Scientist: The target is the antitoxin HigA, an HTH-type transcriptional regulator from Pseudomonadota: MQSLANSLPELTSAWMALQTHAQLRPIRDDADFARMQAYANLLADSVGDDEEHPLYSLFEIVMELIERWEAVHVTIPTAPPREVLRFLLEANGLKQKDLAEIASQTLVSDILAGRREISKRLAKSLAARFHVDIGAFI

The starting antibody Fv, numbered sequentially along each chain, is: VH: EVKLEESGGGLVQPGGSMKLSCVASRFSYNLLYMNWVRQSPEKGLEWVAQINSPDVPDATHYAESVKGRFTISRDDSKSSVYLQMNNLRAEDTGIYYCTGYLLGNWGQGTLVTVSA VL: DIVMTQAAPSVPVTPGESVSISCRSSKSFSKAQAKLLIYWFLQRPGQSPQLLIYRLSNRASGVPDRFSGSGSGTAFTLRISRVEAEDVGVYYCMQGRLSSSTFGAGTKLELK

Predicted starting complex, target first:
Amino acid sequence: MQSLANSLPELTSAWMALQTHAQLRPIRDDADFARMQAYANLLADSVGDDEEHPLYSLFEIVMELIERWEAVHVTIPTAPPREVLRFLLEANGLKQKDLAEIASQTLVSDILAGRREISKRLAKSLAARFHVDIGAFI
Amino acid sequence: EVKLEESGGGLVQPGGSMKLSCVASRFSYNLLYMNWVRQSPEKGLEWVAQINSPDVPDATHYAESVKGRFTISRDDSKSSVYLQMNNLRAEDTGIYYCTGYLLGNWGQGTLVTVSA
Amino acid sequence: DIVMTQAAPSVPVTPGESVSISCRSSKSFSKAQAKLLIYWFLQRPGQSPQLLIYRLSNRASGVPDRFSGSGSGTAFTLRISRVEAEDVGVYYCMQGRLSSSTFGAGTKLELK
């Protein structure tokens, strides 16, 4: 029964050995991303259904690296701005009238119904009110 | 959101050639992987080709049915992806879509008809 | 090539009803593989396909939470709770292995 935790020389040696095979590091560019995706596929084939597989946690780490990169660098089709507004009202327990300092209830209702678009000025006010990026509403 | 627009389709005889283009309207959007997918009544949806970002090793991949006949390429200065199709066959008939990463963005498609 | 089979070419539904759309693969996918490789698309009449579910169970942006995907082995399911009129169209499953991606033939969701 041997603890790994307290020997930097042994940790360094194991880490360097891993890196000759995995090049496990934060994704920095498109080439790293492509390599990590290929590695995810290889690991998925190896670990299969066995969550006790020795490499299962490595698969999970690789997937987290991929997902982190995607969240910053890849756009998946986004919700219409009116649906973002609907979500934010519901998530914060707000009614349409609770935005009265920014927009009349009638305007909010028209936006949510799809009868009017969110103006650039209103998008800026909404982003500030909800602490989100203005791109959510444009 | 990236808007993809395909062009270059039309009528062509068997054995002929055709080049499709796809233009992305927002170049600052990271296009990473670009694909062509085609659709026909007989075969449904069929992935055709993929091109990865520039400088990625093994950047291009092809469906077996088009290997050796089709070539995918990109020109990032023009925000464009191309599909060169040679030695066309009747079974290549269909609507050709340009798509982005994870097949998340689709153009409107361009019709290719291979008929005598 | 891995064949993706959607045995039902169409499924009639009444608005408000829940429905499941099935897809079977000719090759077994482990749980880890399915989390990478299984996708669902919706094509509404007169439109291009649109991504609905990626990597087995992740909803694309703008997709309501009444859509959910699941499965492993050879069997995959798209579930639609409380179907709405706007949900009509053809649903395609796909396995997304690079250079060998393949789609199912589609299942048409129709209102009764």

All structures and effects here are computed, not measured.

The first mutant is light A32L+K35Y. In CDR-L1, Ala32 rests on target Ala44 and Phe59, while Lys35 grazes target Tyr56. Does the pair loosen the predicted hold?

Colleague: No, the modelled hold becomes firmer, and this is the new baseline. Light Leu32 adds target Val47 and Tyr56 to alanine's contacts. Light Tyr35 lies against target Phe59 and Met63 and hydrogen-bonds to Glu67. The pose shifts, and light Lys31 gains a salt bridge to target Glu51. Better coverage of a hydrophobic patch probably helps, though neither substitution can be credited alone.

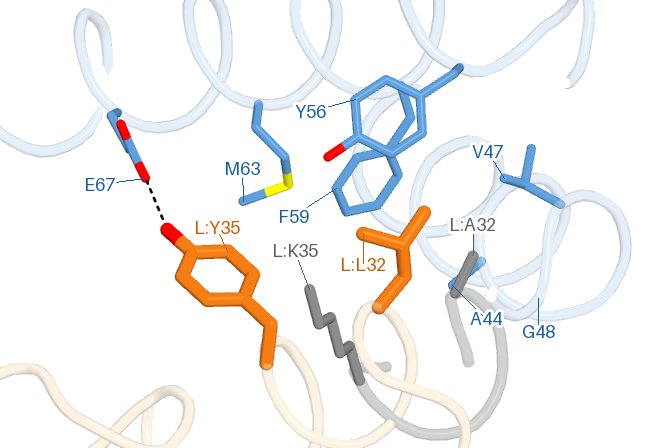
Light A32L+K35Y near target Val47, Tyr56, Phe59, Met63 and Glu67, with old side chains gray, new ones orange and target residues blue. The close-ups each come from a single predicted structure, whose polar contacts are dashed; the description keeps to bonds found in a majority of the models.

Scientist: Heavy Leu32, in CDR-H1, sits against target Asp30 and Phe33. Is heavy L32S expected to increase affinity?

Colleague: Yes, an increase is expected, and the baseline takes it on. The binder settles differently, with the serine hydrogen-bonding to target Asp30. A small polar group may suit that acidic neighbor better than leucine does.

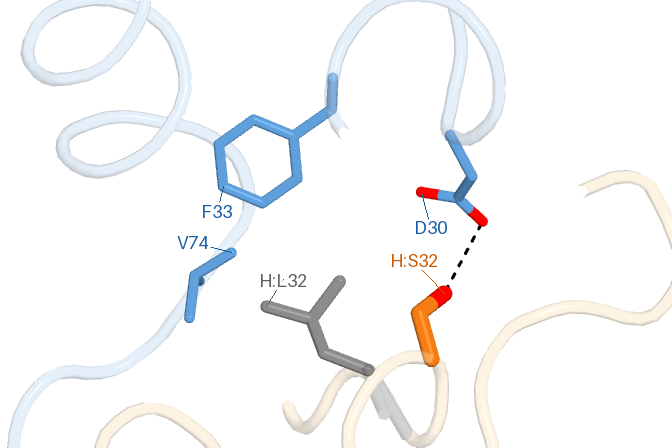
Heavy L32S with target Asp30, Phe33 and Val74.

Scientist: Next is heavy N30R+V56T with light S30N. Heavy Asn30 hydrogen-bonds to the backbone of target His73, heavy Val56 contacts target Asp30 and Ala34, and light Ser30 meets target Gly48. Are these tolerated?

Colleague: No, predicted affinity is lost. Heavy Arg30 gives up the hydrogen bond, while heavy Thr56 keeps valine's contacts. Light Asn30 gains a bond to the backbone of target Ala44, but the pose moves and light Leu32 leaves target Tyr56. The losses may outweigh that gain.

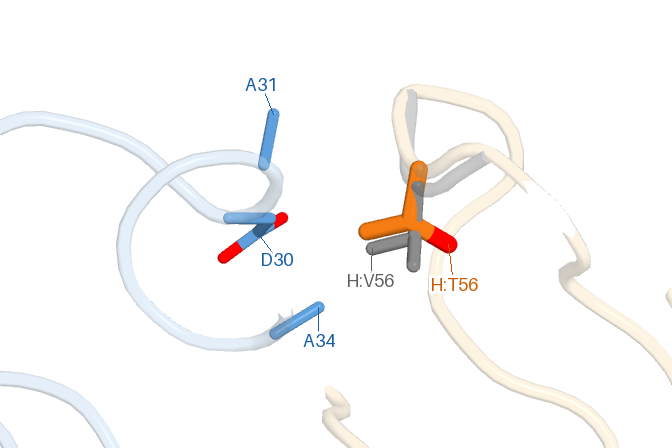
Heavy V56T near target Asp30, Ala31 and Ala34, with the old binder overlaid on the new pose.

Scientist: Does light S30Y+R55V impair binding? Ser30 touches target Gly48, and Arg55, in CDR-L2, lies on target Met63 and forms a salt bridge with Glu70.

Colleague: Yes, predicted binding is severely impaired. The mutant has no reliable placement, so its contacts cannot be read. Valine cannot make that salt bridge and tyrosine might crowd the target loop, but both explanations are conjecture.

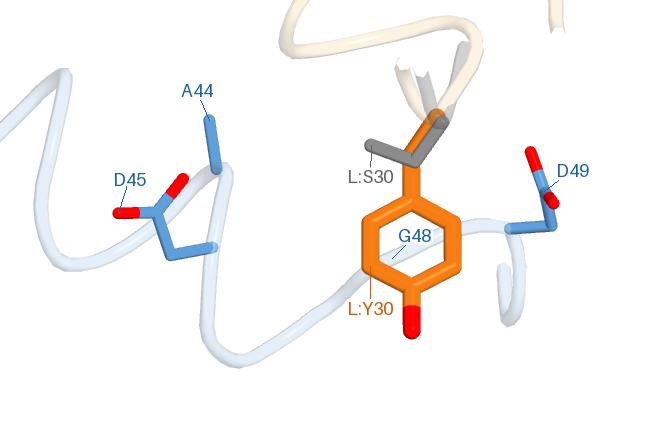
Light S30Y near target Ala44, Asp45, Gly48 and Asp49, with the mutant overlaid on the earlier pose.

Scientist: Heavy Tyr101, in CDR-H3, contacts target Phe33, Glu70 and Val74 and hydrogen-bonds to Gln37 and Glu70. Light Leu37 brushes target Asn41. Would heavy Y101I with light L37V strengthen the grip?

Colleague: No, predicted binding stays roughly where it was, so the baseline stands. Heavy Ile101 lies against target Phe33, His73 and Val74, and light Val37 has no stable contact. Tyrosine's hydrogen bonds go, as do those from heavy Asn30 and Tyr33. In the altered pose, however, heavy Val2 reaches target Ile76 and heavy Phe27 reaches target Val84 and Phe87, which may compensate.

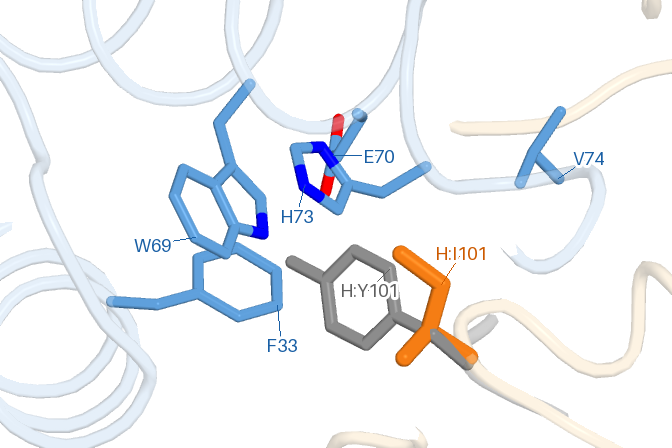
Heavy Y101I near target Phe33, Glu70, His73 and Val74, with the old binder overlaid on the new pose.

Scientist: Take heavy R26W with light L37N+N58K. Heavy Arg26 and light Asn58 have no consistent partner, and light Leu37 only skims target Asn41. Is the hold reduced?

Colleague: No, it is predicted to tighten, and all three substitutions join the baseline. Light Lys58, in CDR-L2, forms a salt bridge with target Glu67 as the pose adjusts. Heavy Trp26 finds no steady partner and light Asn37 remains marginal. The charge pair is the likeliest reason, though it is not isolated.

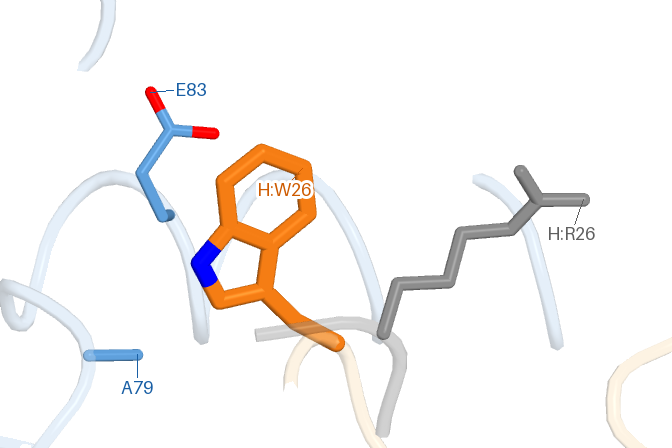
Heavy R26W with target Ala79 and Glu83, the old binder overlaid on the new pose.

Scientist: Now heavy S32L with light Y35S+K58R. Heavy Ser32 at this point just grazes target Asp30 and Phe33. Light Tyr35 covers target Phe59 and Met63 and bonds to Glu67, which also pairs with light Lys58. Should affinity rise?

Colleague: No, a decrease is expected. Light Arg58 preserves the salt bridge, but light Ser35 hardly reaches target Phe59. Heavy Leu32 makes only glancing contacts, and heavy Tyr33 loses target Phe33. Removing the light tyrosine and undoing the earlier gain at heavy 32 could both contribute.

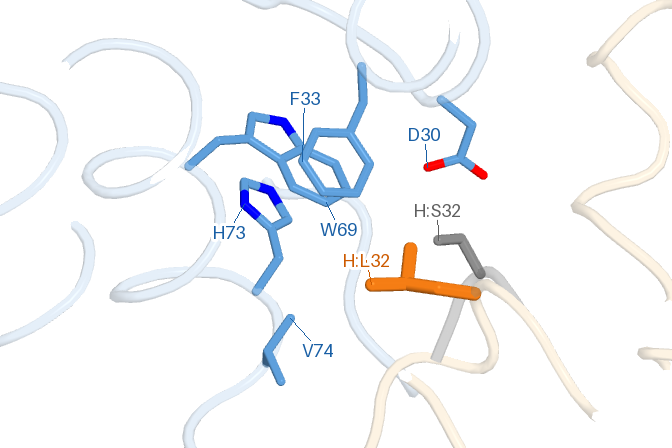
Heavy S32L near target Asp30, Phe33, Trp69, His73 and Val74, with the old binder overlaid on the new pose.

Scientist: Is heavy S32Y with light S30L+N37F tolerated? Heavy Ser32 skims target Asp30 and Phe33, light Ser30 meets target Gly48, and light Asn37 brushes target Asn41.

Colleague: No, modelled affinity falls sharply. Heavy Tyr32 presses on target Asp30 and Phe33, light Leu30 on target Gly48 and Asp49, and light Phe37 on target Asn41. The pose changes and heavy Tyr33 loses target Phe33. Bulky groups may fit poorly beside these largely polar residues, despite the added contact.

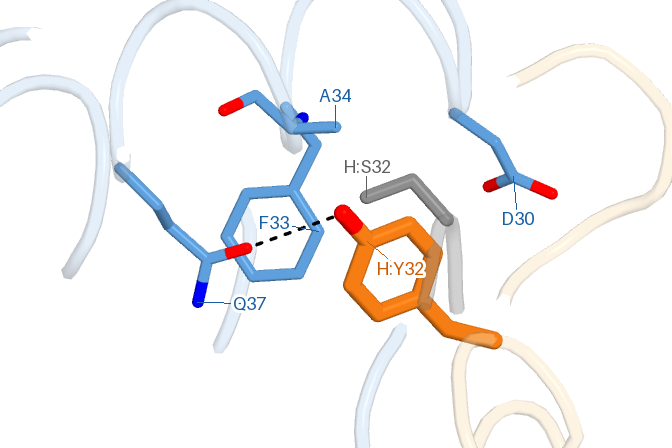
Heavy S32Y with target Asp30, Phe33, Ala34 and Gln37.

Scientist: Heavy Tyr101 bonds to target Gln37 and Glu70 beside Phe33 and Val74. Light Tyr35 spans target Phe59, Met63 and Glu67. Does heavy Y101F with light Y35P impair binding?

Colleague: Yes, the predicted damage is large. Heavy Phe101 touches target Phe33, Trp69, Glu70 and His73 without hydrogen bonds, and in the shifted pose heavy Tyr33 loses its bond to target Gln37. Light Pro35 has no lasting contact and may distort its loop. Since the mutant with heavy Ile101 held its ground without the hydroxyl, proline is the stronger suspect.

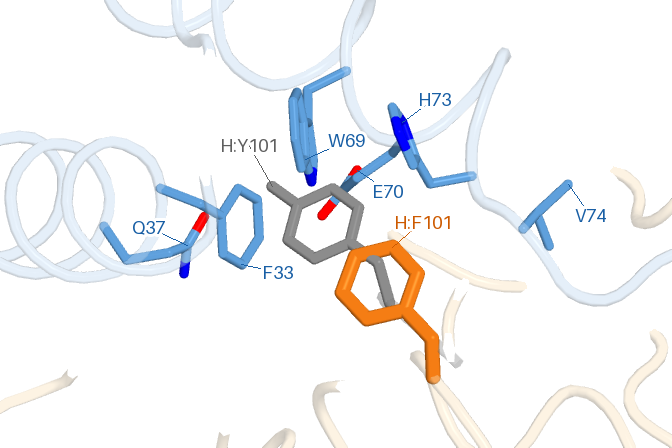
Heavy Y101F with target Phe33, Gln37, Trp69, Glu70 and His73.

Scientist: Light Leu32 nestles among target Ala44, Val47, Tyr56 and Phe59, and light Lys58 pairs with target Glu67. Would light L32A+K58N strengthen the grip?

Colleague: No, the computed grip weakens greatly. Alanine keeps only target Ala44 and Phe59, and the salt bridge disappears. The binder also moves, taking light Tyr35 and Leu36 off target Phe59. This suggests that the leucine, the lysine or both help seat the light chain.

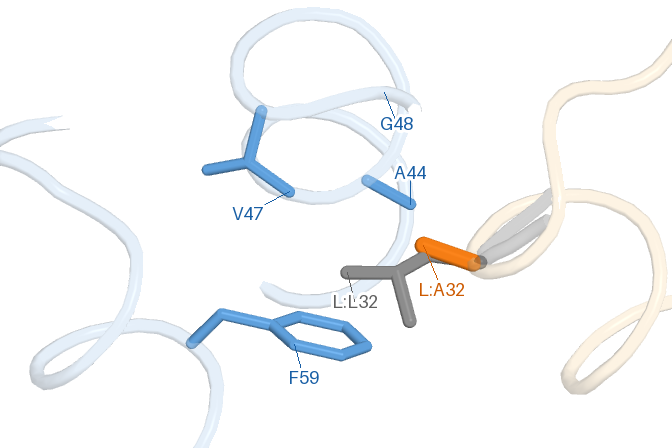
Light L32A near target Ala44, Val47, Gly48 and Phe59, with the old binder overlaid on the new pose.

Scientist: Consider heavy D55L+Y101H with light Q33L. Heavy Asp55 grazes target Ala31, and heavy Tyr101 bonds to target Gln37 and Glu70. Light Gln33 rests on target Ala44 and bonds to Asp45. Does the hold loosen?

Colleague: Yes, considerably, in the prediction. Heavy His101 keeps target Phe33 and the Glu70 bond but loses Gln37 and Val74. Light Leu33 cannot bond to target Asp45, and heavy Leu55 stays peripheral. The lost hydrogen bonds may matter, and a new salt bridge from light Arg55 to target Glu67 does not make up the difference.

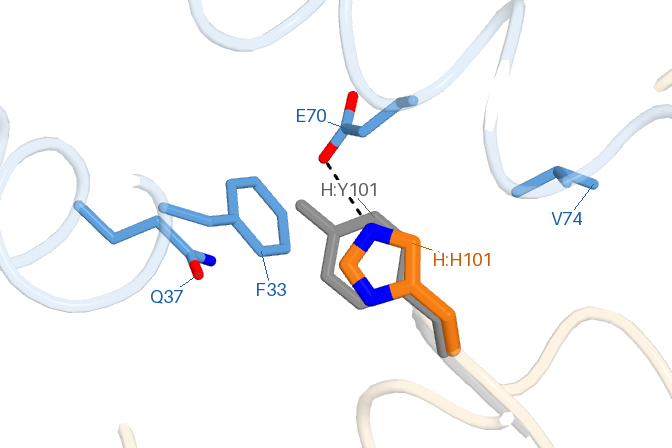
Heavy Y101H near target Phe33, Gln37, Glu70 and Val74, with the old binder overlaid on the new pose.

Scientist: Is heavy S28R with light L32F+Y35V expected to raise affinity? Heavy Ser28 has no steady partner, while light Leu32 and Tyr35 cover the patch around target Phe59.

Colleague: No, a large decrease is expected. Heavy Arg28 finds no partner either. In a changed pose, light Phe32 keeps leucine's contacts but extends to target Gly48, Asp49 and Glu51, while light Val35 disengages. The phenylalanine may be oversized, and valine probably cannot replace tyrosine's reach.

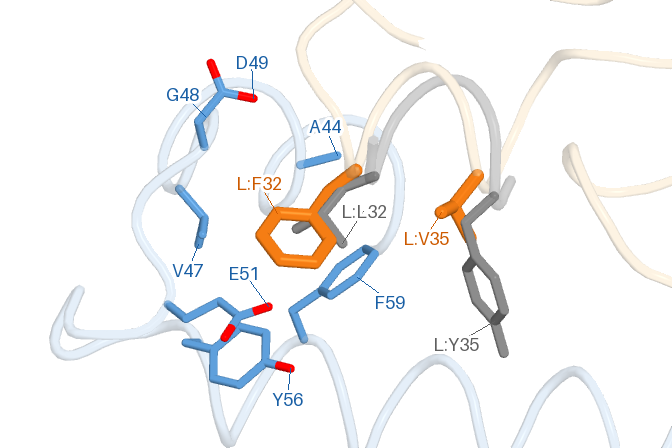
Light L32F+Y35V with target Ala44, Val47, Asp49, Glu51, Tyr56 and Phe59.

Scientist: Light Arg55 lies on target Met63 and pairs with Glu70. Is light R55H tolerated on its own?

Colleague: No, predicted affinity drops. Histidine touches target Met63, Glu67 and Glu70, but offers Glu70 a hydrogen bond in place of the salt bridge. Light Tyr35 also slips off target Phe59. This acidic site seems to prefer a long, positively charged side chain.

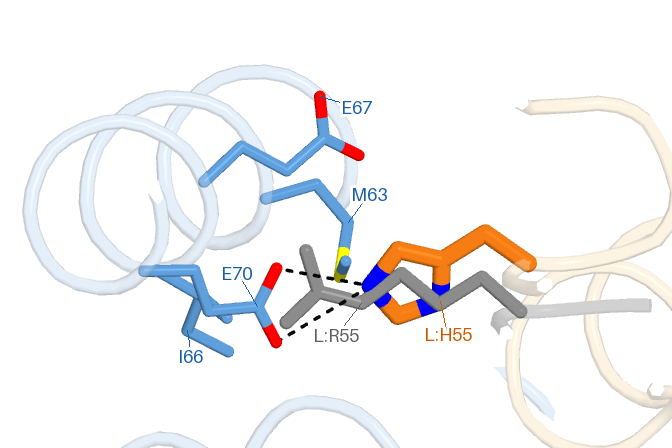
Light R55H with target Met63, Ile66, Glu67 and Glu70.

Scientist: Does heavy S32G+Y33F with light R97N impair binding? Heavy Ser32 brushes target Asp30 and Phe33, and heavy Tyr33 contacts target Phe33 and bonds to Gln37. Light Arg97, in CDR-L3, pairs with target Asp45.

Colleague: Yes, modelled binding suffers. Heavy Gly32 scarcely meets target Asp30, heavy Phe33 touches target Gln37 without bonding, and light Asn97 only grazes target Asn41. Losing both a hydrogen bond and a salt bridge is a plausible cause.

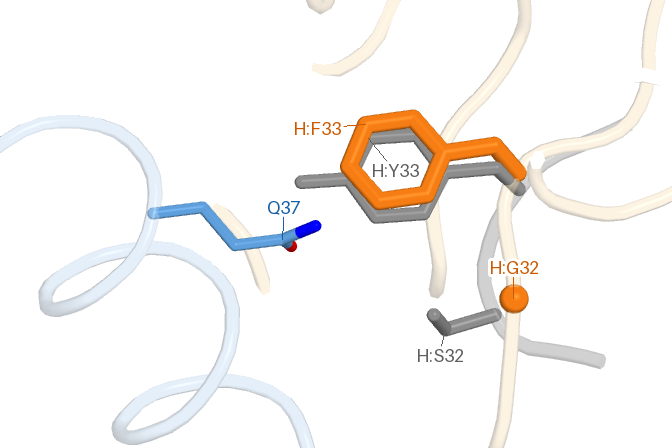
Heavy S32G+Y33F near target Gln37, with the old binder overlaid on the new pose.

Scientist: Heavy Ser28, in CDR-H1, makes no stable contact. Would heavy S28I strengthen the grip?

Colleague: No, computed binding is about the same, and the baseline keeps serine. Isoleucine does not engage the target either, which probably explains the indifference.

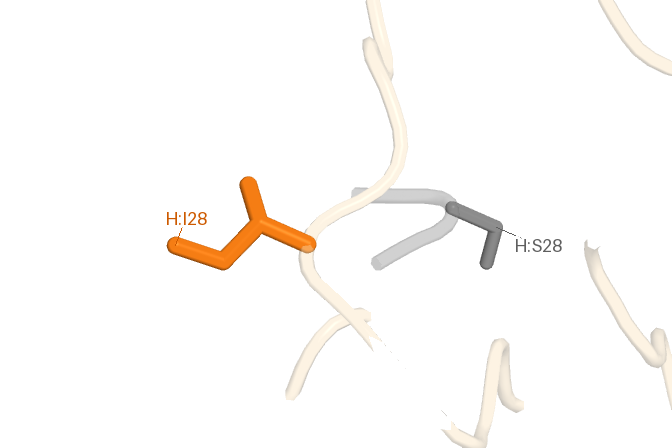
Heavy S28I, with the old binder overlaid on the new pose and no target residue close enough to draw.

Scientist: Light Ser30 sits by target Gly48, and light Leu32 among target Ala44, Val47, Tyr56 and Phe59. Does light S30L+L32F reduce the hold?

Colleague: Yes, the predicted hold is much reduced. The binder repositions, with light Leu30 on target Asp49 and light Phe32 displaced to target Phe59, Glu60 and Met63. New contacts with target Ile76 do not rescue it. The enlarged loop probably no longer fits its original site.

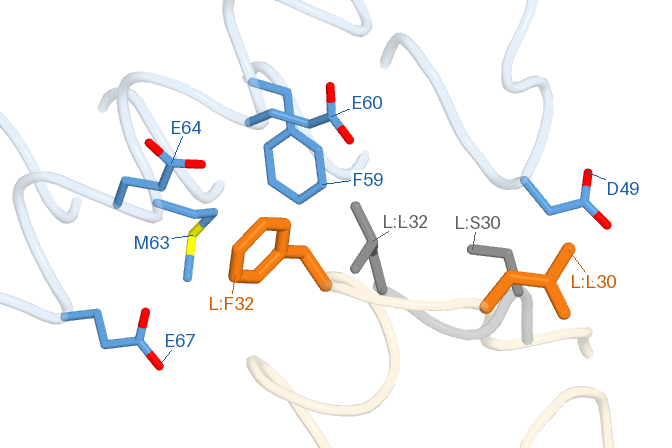
Light S30L+L32F near target Asp49, Phe59, Glu60 and Met63, with the old binder overlaid on the new pose.

Scientist: Which design comes out best overall?

Colleague: It carries heavy R26W+L32S and light A32L+K35Y+L37N+N58K: VH: EVKLEESGGGLVQPGGSMKLSCVASWFSYNLSYMNWVRQSPEKGLEWVAQINSPDVPDATHYAESVKGRFTISRDDSKSSVYLQMNNLRAEDTGIYYCTGYLLGNWGQGTLVTVSA VL: DIVMTQAAPSVPVTPGESVSISCRSSKSFSKLQAYLNIYWFLQRPGQSPQLLIYRLSKRASGVPDRFSGSGSGTAFTLRISRVEAEDVGVYYCMQGRLSSSTFGAGTKLELK

It is predicted to bind far better than the start, with moderate confidence in the interface.

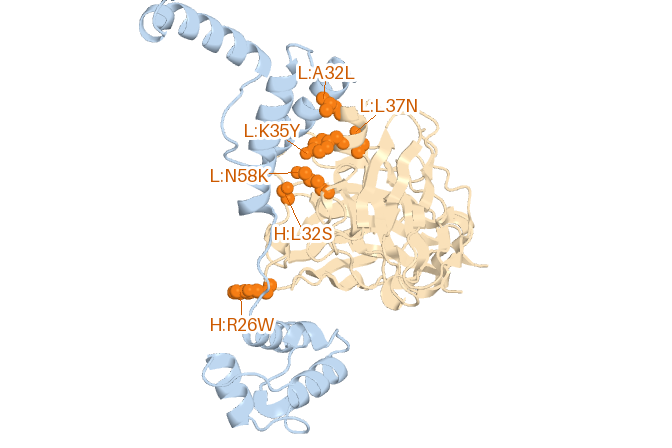
The final complex, with the target pale blue, the binder pale orange and side chains that differ from the start as orange spheres.

Scientist: What does this target want from a binder?

Colleague: The predictions favor covering the hydrophobic patch at target Val47, Tyr56, Phe59 and Met63 with light Leu32, Tyr35 and Leu36. They also favor positive charges facing the surrounding acids: light Lys31 for target Glu51, light Arg55 for target Glu70, light Lys58 for target Glu67 and light Arg97 for target Asp45, where light Gln33 also bonds.

Heavy Tyr33 and Tyr101 supply rings for target Phe33 and hydrogen bonds for target Gln37, although isoleucine at heavy 101 is accommodated in another pose. Near target Asp30, heavy Ser53 and Val56 make contact, and serine is preferred to leucine at heavy 32.

The predictions argue against bulk at light 30 or heavy 32, alanine or phenylalanine at light 32, small residues at light 35, and removing salt bridges. Most of that evidence comes from combined substitutions, so the preferences for heavy Ser32 and light Arg55, each examined alone, are the best supported.